The target was a Streptomyces antitoxin of the YwqK toxin-antitoxin family. Its site was a surface of beta strands and flanking loops, where nonpolar side chains lay among acidic ones, and the binder was a nanobody. All structures and binding outcomes here were computed, and none was measured.

Target sequence: MRIDVDDPELDVGIDQSLIRQGRPFTGETVETDPRTGQVVAVTTYAEGLEDGPARAWYSDGTDRAEGQCRRGIPYGRWRDWHQNGRLAVEKEYGARGTVRSIKKWSESGELIDDRTFDA

Starting nanobody: EVQLVESGGGVVQPGGSLRLSCAASGFMFFSPFKYWYRQAAGIERELIARIRSERKAKYVDSVKGRFTISRDNSENTMYLQMNSLRAEDTGLYYCAKPNGGRYEPDPVIWGQGTLVTVSS

Backbone model:
């Protein structure tokens, strides 16, 4: 089920989980830039927590970010891009959402951060 | 990691205005909800404003009509316009978002806060 972030029945519970019609939400939320009509974010939920793919775009439709969560926790590879389309950040997440590595690049493509962390 | 950085706090006289900003660094905000909280000395932090989109905002009664929360999706930035400020508005102002994970010790991710002082 895909719903707009402005759906009037969408809310947060006491535990900050996403709920709809009084129940933990399972499905996708969509955010749209009201000026351009461009989809700017799609987030996947299971039982009120981020679970599955997450993607974001700039208002001109170019890629901004992508990654995935499991039970509200990021895992695996996450990527962010500069608006010029060049890769900006690449992170690898391990168990329980710990960052295992980070790479960052400037807008001109220069590597400006490259760190690896112990488990 | 997500970092939230508040700015725009300062000293202002009663009746004055301030505009607070909240910038995110790291990966994007994916949660549809974003918050402003404030904390006066000796009091628990209180939620004062909530937003889902540029047009869907809610406020507590003590700030309704005086404060306006907004966000700019193209700049990944959230704002709090504060008008008709009163002495009781003095405090630290925090932007925040829901923290993922059912078992996280803090259900909300916070910034460091920006100090607002309303005094003559």
């Amino acid at each position: 089920m895909r719903i707009d972030v402005d759906d009037p029945e969408l809310d947060v519970g006491i535990d900050q989980s996403l709920i709809r019609q009084g129940r933990p939400f399972t499905g996708e939320t969509v955010e749209t830039d009201p000026r351009t009509g461009q989809v700017v974010a799609v987030t996947t939920y299971a039982e009120g927590l981020e679970d599955g793919p997450a993607r974001a775009w700039y208002s001109d439709g170019t890629d901004r970010a992508e990654g995935q969560c499991r039970r509200g926790i990021p895992y695996g590879r996450w990527r962010d891009w500069h608006q010029n389309g060049r890769l900006a950040v690449e992170k690898e997440y391990g168990a329980r959402g710990t960052v295992r590595s980070i790479k960052k690049w400037s807008e001109s493509g220069e590597l400006i951060d490259d760190r690896t962390f112990d488990a | 990691e997500v970092q939230l950085v508040e700015s725009g706090g300062g000293v202002v006289q009663p009746g004055g205005s301030l505009r607070l900003s909240c910038a995110a660094s790291g990966f994007m905000f994916f949660s549809p909800f974003k918050y402003w909280y404030r904390q006066a000395a000796g009091i628990e932090r209180e939620l004062i404003a909530r937003i889902r989109s540029e047009r869907k905002a809610k406020y507590v009664d003590s700030v309704k009509g005086r404060f306006t929360i907004s966000r700019d999706n193209s700049e990944n930035t959230m704002y709090l316009q504060m008008n008709s400020l009163r002495a009781e508005d003095t405090g630290l102002y925090y932007c925040a978002k829901p923290n993922g994970g059912r078992y996280e010790p803090d259900p909300v991710i916070w910034g460091q806060g920006t100090l607002v002082t309303v005094s003559s």

Residues were numbered sequentially along each chain, not by an antibody scheme. Every edit was made in the nanobody, on the best design so far.

The first mutant changed R to H at position 52 in CDR2 and P to S at position 107 in CDR3. R52 had touched target D6 and hydrogen-bonded to the backbone of D7 and L10, while P107 had rested on target Q16. Predicted affinity fell sharply, and no reliable pose emerged. Histidine may have been too short to reach that backbone, though the edits were not separated.

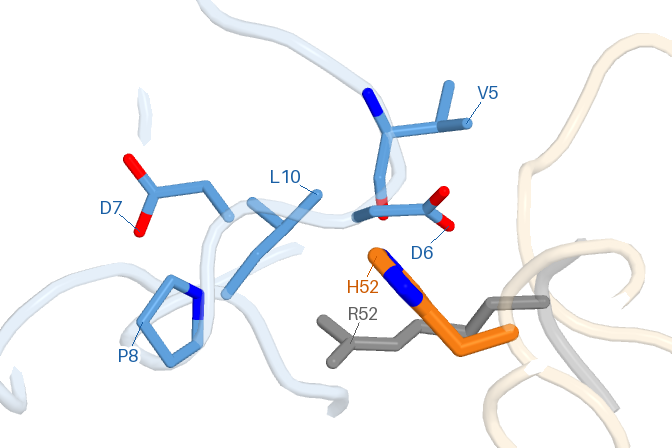
R to H at position 52, overlaid on the earlier pose, with the old side chain gray, the new one orange and target D6, D7 and L10 blue. Throughout, dashed lines are the polar contacts of just the one model drawn; the text goes by what most predictions agree on, which may be fewer bonds.

The next combined F to T at position 30 and P to Y at position 32, in CDR1, with V to T at position 108, in CDR3. F30 had covered target A54, R55, A56, A65 and W78; P32 had met target V5 and L18, and V108 target Q16. The result was a steep fall in predicted affinity. With the binder's placement uncertain, no single edit could be blamed.

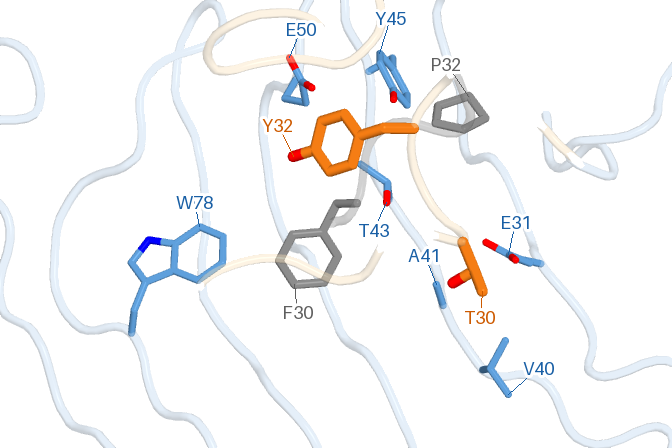
F to T at position 30 and P to Y at position 32, overlaid on the earlier pose near target T43, Y45 and W78.

Y to V at position 35 in CDR1 came with G to R at position 100 and R to E at position 102 in CDR3. Y35 had hydrogen-bonded to target Q16, G100 had grazed target E50 and G72, and R102 had bonded to the backbone of target E47. Predicted affinity fell. The new contacts were unresolved, but valine lacks tyrosine's hydroxyl, and glutamate perhaps suited the acidic surroundings poorly.

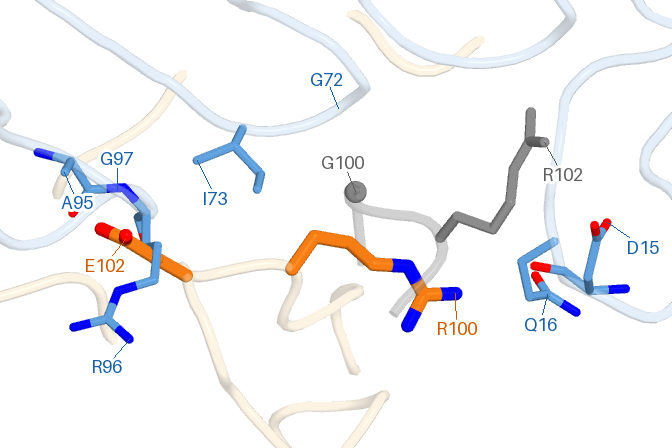
G to R at position 100 and R to E at position 102, overlaid on the earlier pose near target D15, I73 and R96.

G to S at position 100 altered only the glycine that skimmed target E50 and G72. Predicted affinity held steady, and the edit was set aside. Serine made the same faint contacts, and binder Y103 settled against target I73 without evident benefit.

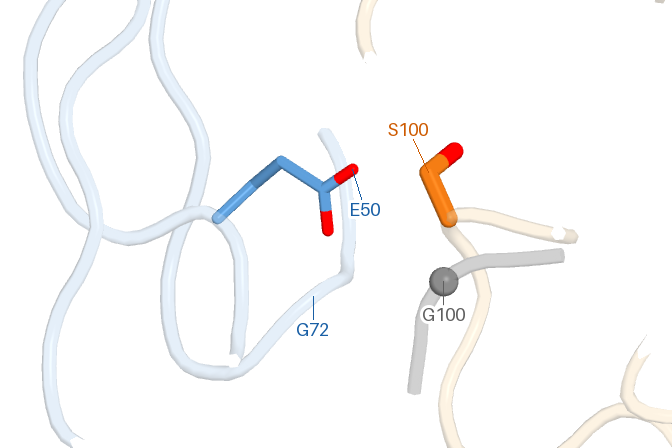
G to S at position 100, beside target E50 and G72.

R to L at position 102 replaced the side chain bonded to the backbone of target E47. This lowered predicted affinity and left the pose uncertain. Losing a hydrogen-bond donor and a positive charge near an acidic loop was a plausible cause.

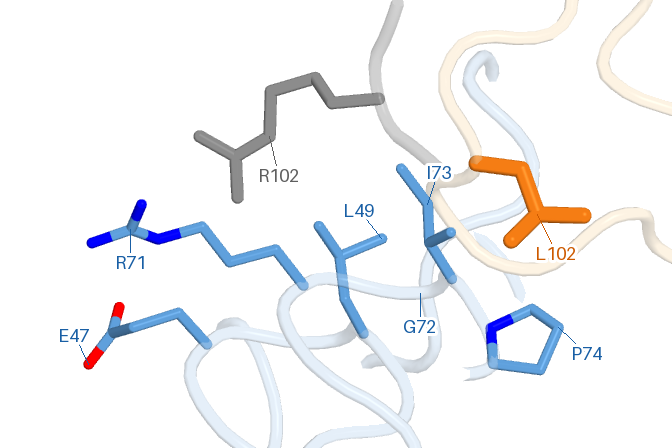
R to L at position 102, overlaid on the earlier pose near target E47 and L49.

Another mutant paired F to W at position 33 in CDR1 with R to L at position 50 in CDR2. F33 had nestled among target L10, D11, V12 and L18, and R50 had formed a salt bridge with that same D11. Predicted affinity dropped, with no dependable pose. Leucine could not keep the bridge, and tryptophan may have been too bulky.

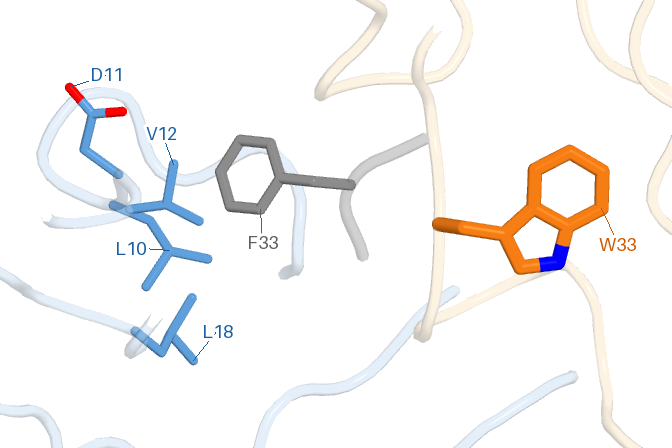
F to W at position 33, overlaid on the earlier pose near target L10, D11, V12 and L18.

F to L at position 27 removed a CDR1 ring that had leaned on target W78. Predicted affinity was essentially unchanged, so phenylalanine stayed. Leucine reached target A56, A65 and W78, while binder F30 traded target W78 for A41 and binder K56 left target D6. The gains and losses may have cancelled.

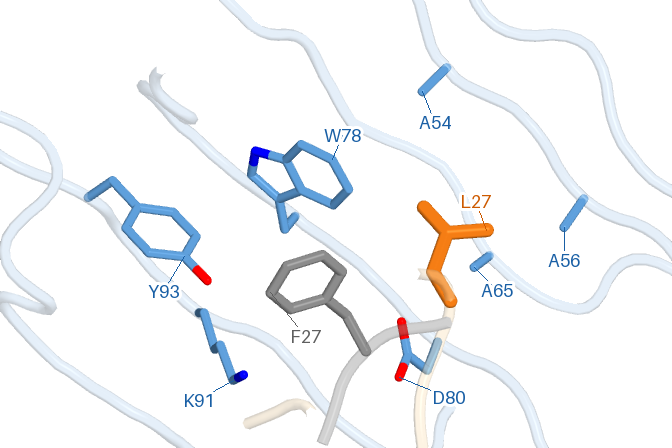
F to L at position 27, with target A56, A65 and W78.

F to M at position 30 was joined by P to T at position 98 in CDR3. F30 had occupied the target's alanine-rich patch beside W78, and P98 had touched target Q16. A fall in predicted affinity followed, without a trustworthy pose. Altered CDR1 packing or a looser CDR3 could each have contributed.

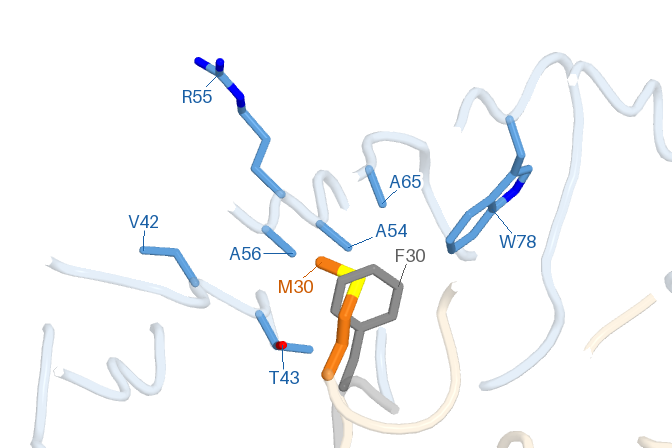
F to M at position 30, with target A54, A56, A65 and W78.

K to R at position 56 in CDR2 and P to H at position 98 changed residues lying against target D6 and Q16, respectively. Predicted affinity fell, and the contacts could not be assigned. Both mutants lacking P98 had lost ground, which suggested a role for proline, although neither isolated it.

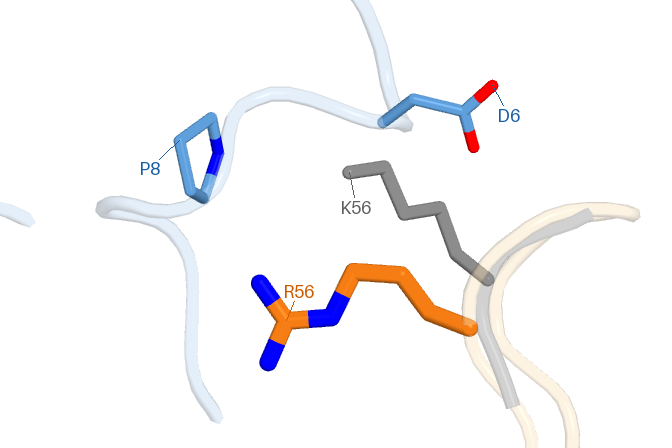
K to R at position 56, near target D6 and P8.

S to N at position 53 enlarged a CDR2 residue that had hydrogen-bonded to target D6. Predicted affinity declined, and no clear pose was found. Asparagine can also donate hydrogen bonds, so serine's small size or geometry probably mattered.

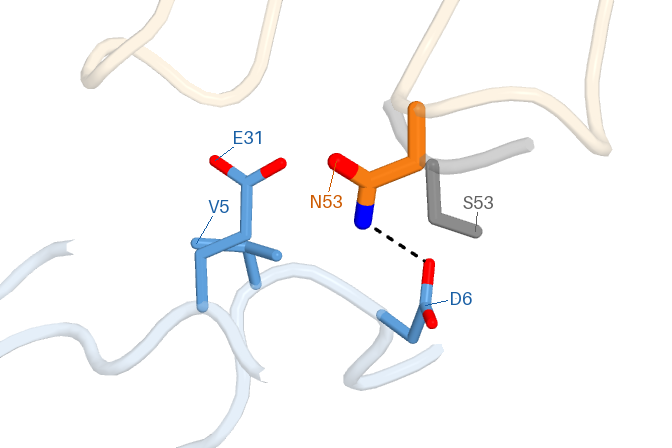
S to N at position 53, with target V5, D6 and E31.

E to L at position 104 affected a CDR3 residue that had only brushed target I73. Predicted affinity stayed level, and the edit was not kept. Leucine found no lasting partner, consistent with a position at the margin of the interface.

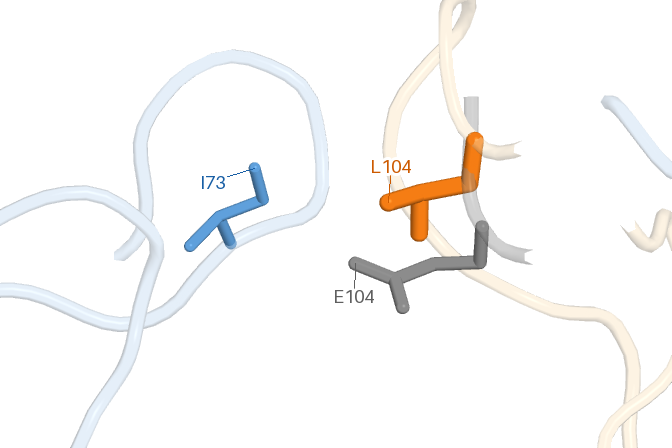
E to L at position 104, near target I73.

R to K at position 52, K to H at position 56 and G to S at position 100 came together. R52 had bonded to the target backbone at D7 and L10, both R52 and K56 had touched target D6, and G100 had grazed target E50 and G72. Predicted affinity rose, and all three edits were carried forward. K52 kept arginine's contacts and added target V5, while H56 had no stable partner. S100 hydrogen-bonded to target E50, and binder R55 gained a salt bridge with target D6. Since serine alone had been neutral, the gain probably involved the CDR2 edits.

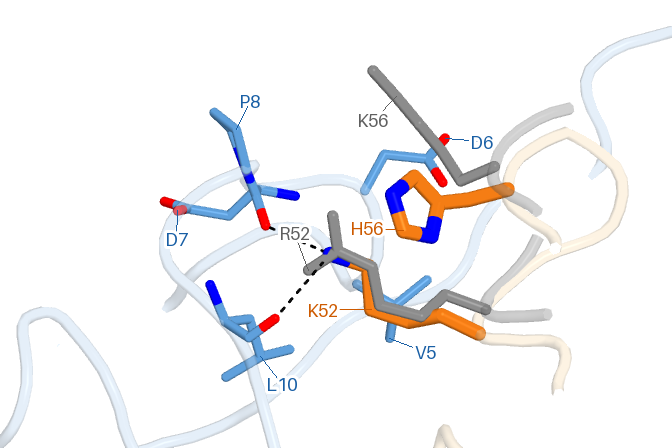
R to K at position 52 and K to H at position 56, with target V5, D6, D7 and L10.

On that background came F to N at position 33, Y to V at position 35 and S to Y at position 53. F33 had lain against target D11, V12 and L18, while Y35 and S53 had bonded to target Q16 and D6, respectively. Predicted affinity fell far below that of the best design so far. No pose was convincing, but lost aromatic packing and crowding at position 53 were possible causes.

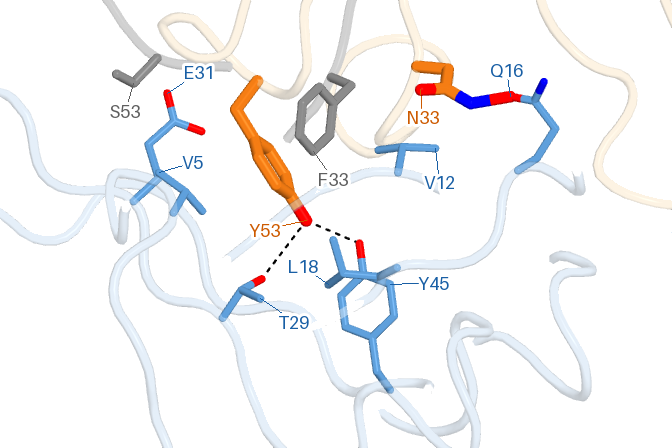
F to N at position 33 and S to Y at position 53, with target V5, V12, L18 and E31.

F to G at position 30 was paired with S to N at position 31. F30 had covered the alanine-rich patch and bonded through its backbone to target T43, whereas S31 had scarcely reached target Y45 and E50. Predicted affinity rose, and both edits were kept. The G30 backbone now hydrogen-bonded to target Y45. N31 bonded to the backbone of target Q16, and through its own backbone to target Y45 and E50. Glycine may have let CDR1 rearrange into this network, though neither edit was tested alone.

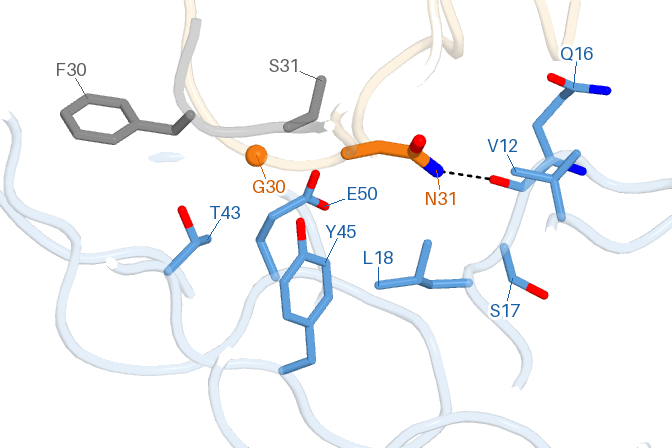
F to G at position 30 and S to N at position 31, with target Q16, Y45 and E50.

F to P at position 29 replaced a CDR1 ring that by then lay on target C69, P74 and W78. A rise in predicted affinity made this the best design so far. Proline sat against target A54, A56 and W78, and binder F27 gained target A56, R64 and A65, although binder S74 lost a backbone bond to that arginine. Proline probably steadied the loop over the patch once covered by F30.

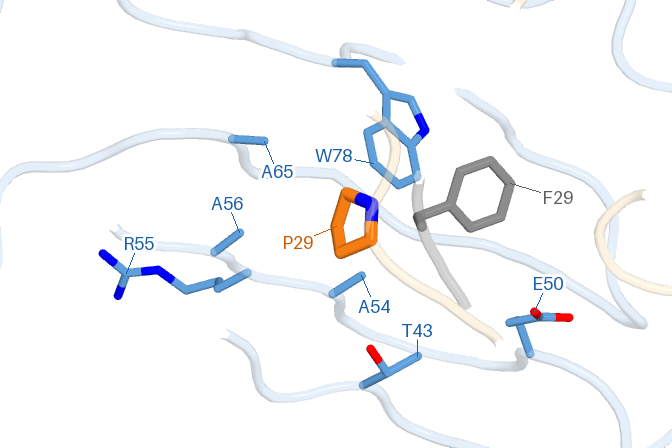
F to P at position 29, with target A54, A56 and W78.

G to N at position 101 added a side chain where CDR3 had lightly touched target L49. Predicted affinity rose, and the edit was retained. N101 lay against target I73, binder S100 regained its bond to target E50, and binder Y103 and P107 reached target R96 and D15, respectively. Better seating of CDR3 seemed to outweigh a lost contact between binder N31 and target L18.

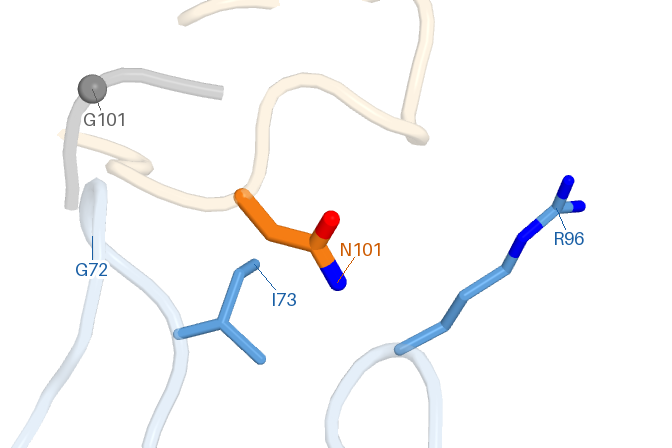
G to N at position 101, with the old binder overlaid on the new pose near target G72, I73 and R96.

This mutant was the best overall, with predicted affinity far above the start. It carried P29, G30, N31, K52, H56, S100 and N101.

Final nanobody: EVQLVESGGGVVQPGGSLRLSCAASGFMPGNPFKYWYRQAAGIERELIARIKSERHAKYVDSVKGRFTISRDNSENTMYLQMNSLRAEDTGLYYCAKPNSNRYEPDPVIWGQGTLVTVSS

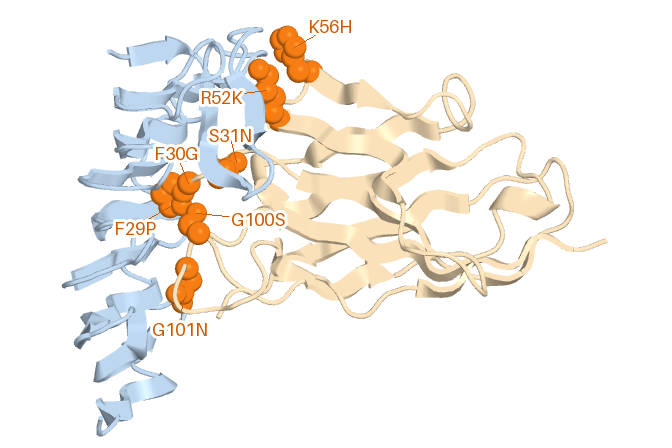
The whole final complex, with the target pale blue, the binder pale orange and side chains differing from the start as orange spheres.

The predictions favored a CDR1 that covered the target's alanines and W78 with nonpolar residues: phenylalanine or leucine at position 27 and proline at 29. Beside these, the pair G30 and N31 supplied hydrogen bonds to target Q16, Y45 and E50. The best design also kept aromatic F33 against target V12 and L18, and surrounded target Q16 with binder Y35, P98, P107 and V108.

Around the target's acids, the predictions favored positive charges and hydrogen-bond donors: binder R50 for D11, framework R71 and N73 for E31, a small S53 for D6, and a long, basic K52 for the nearby backbone. In CDR3 they favored asparagine at 101 and arginine at 102, and tolerated change at 104. The clearest things to avoid were asparagine at 53 and leucine at 102, each of which lowered predicted affinity alone. Replacing P32, F33, Y35, R50, P98, P107 or V108 was also disfavored, though these were tested only alongside other edits.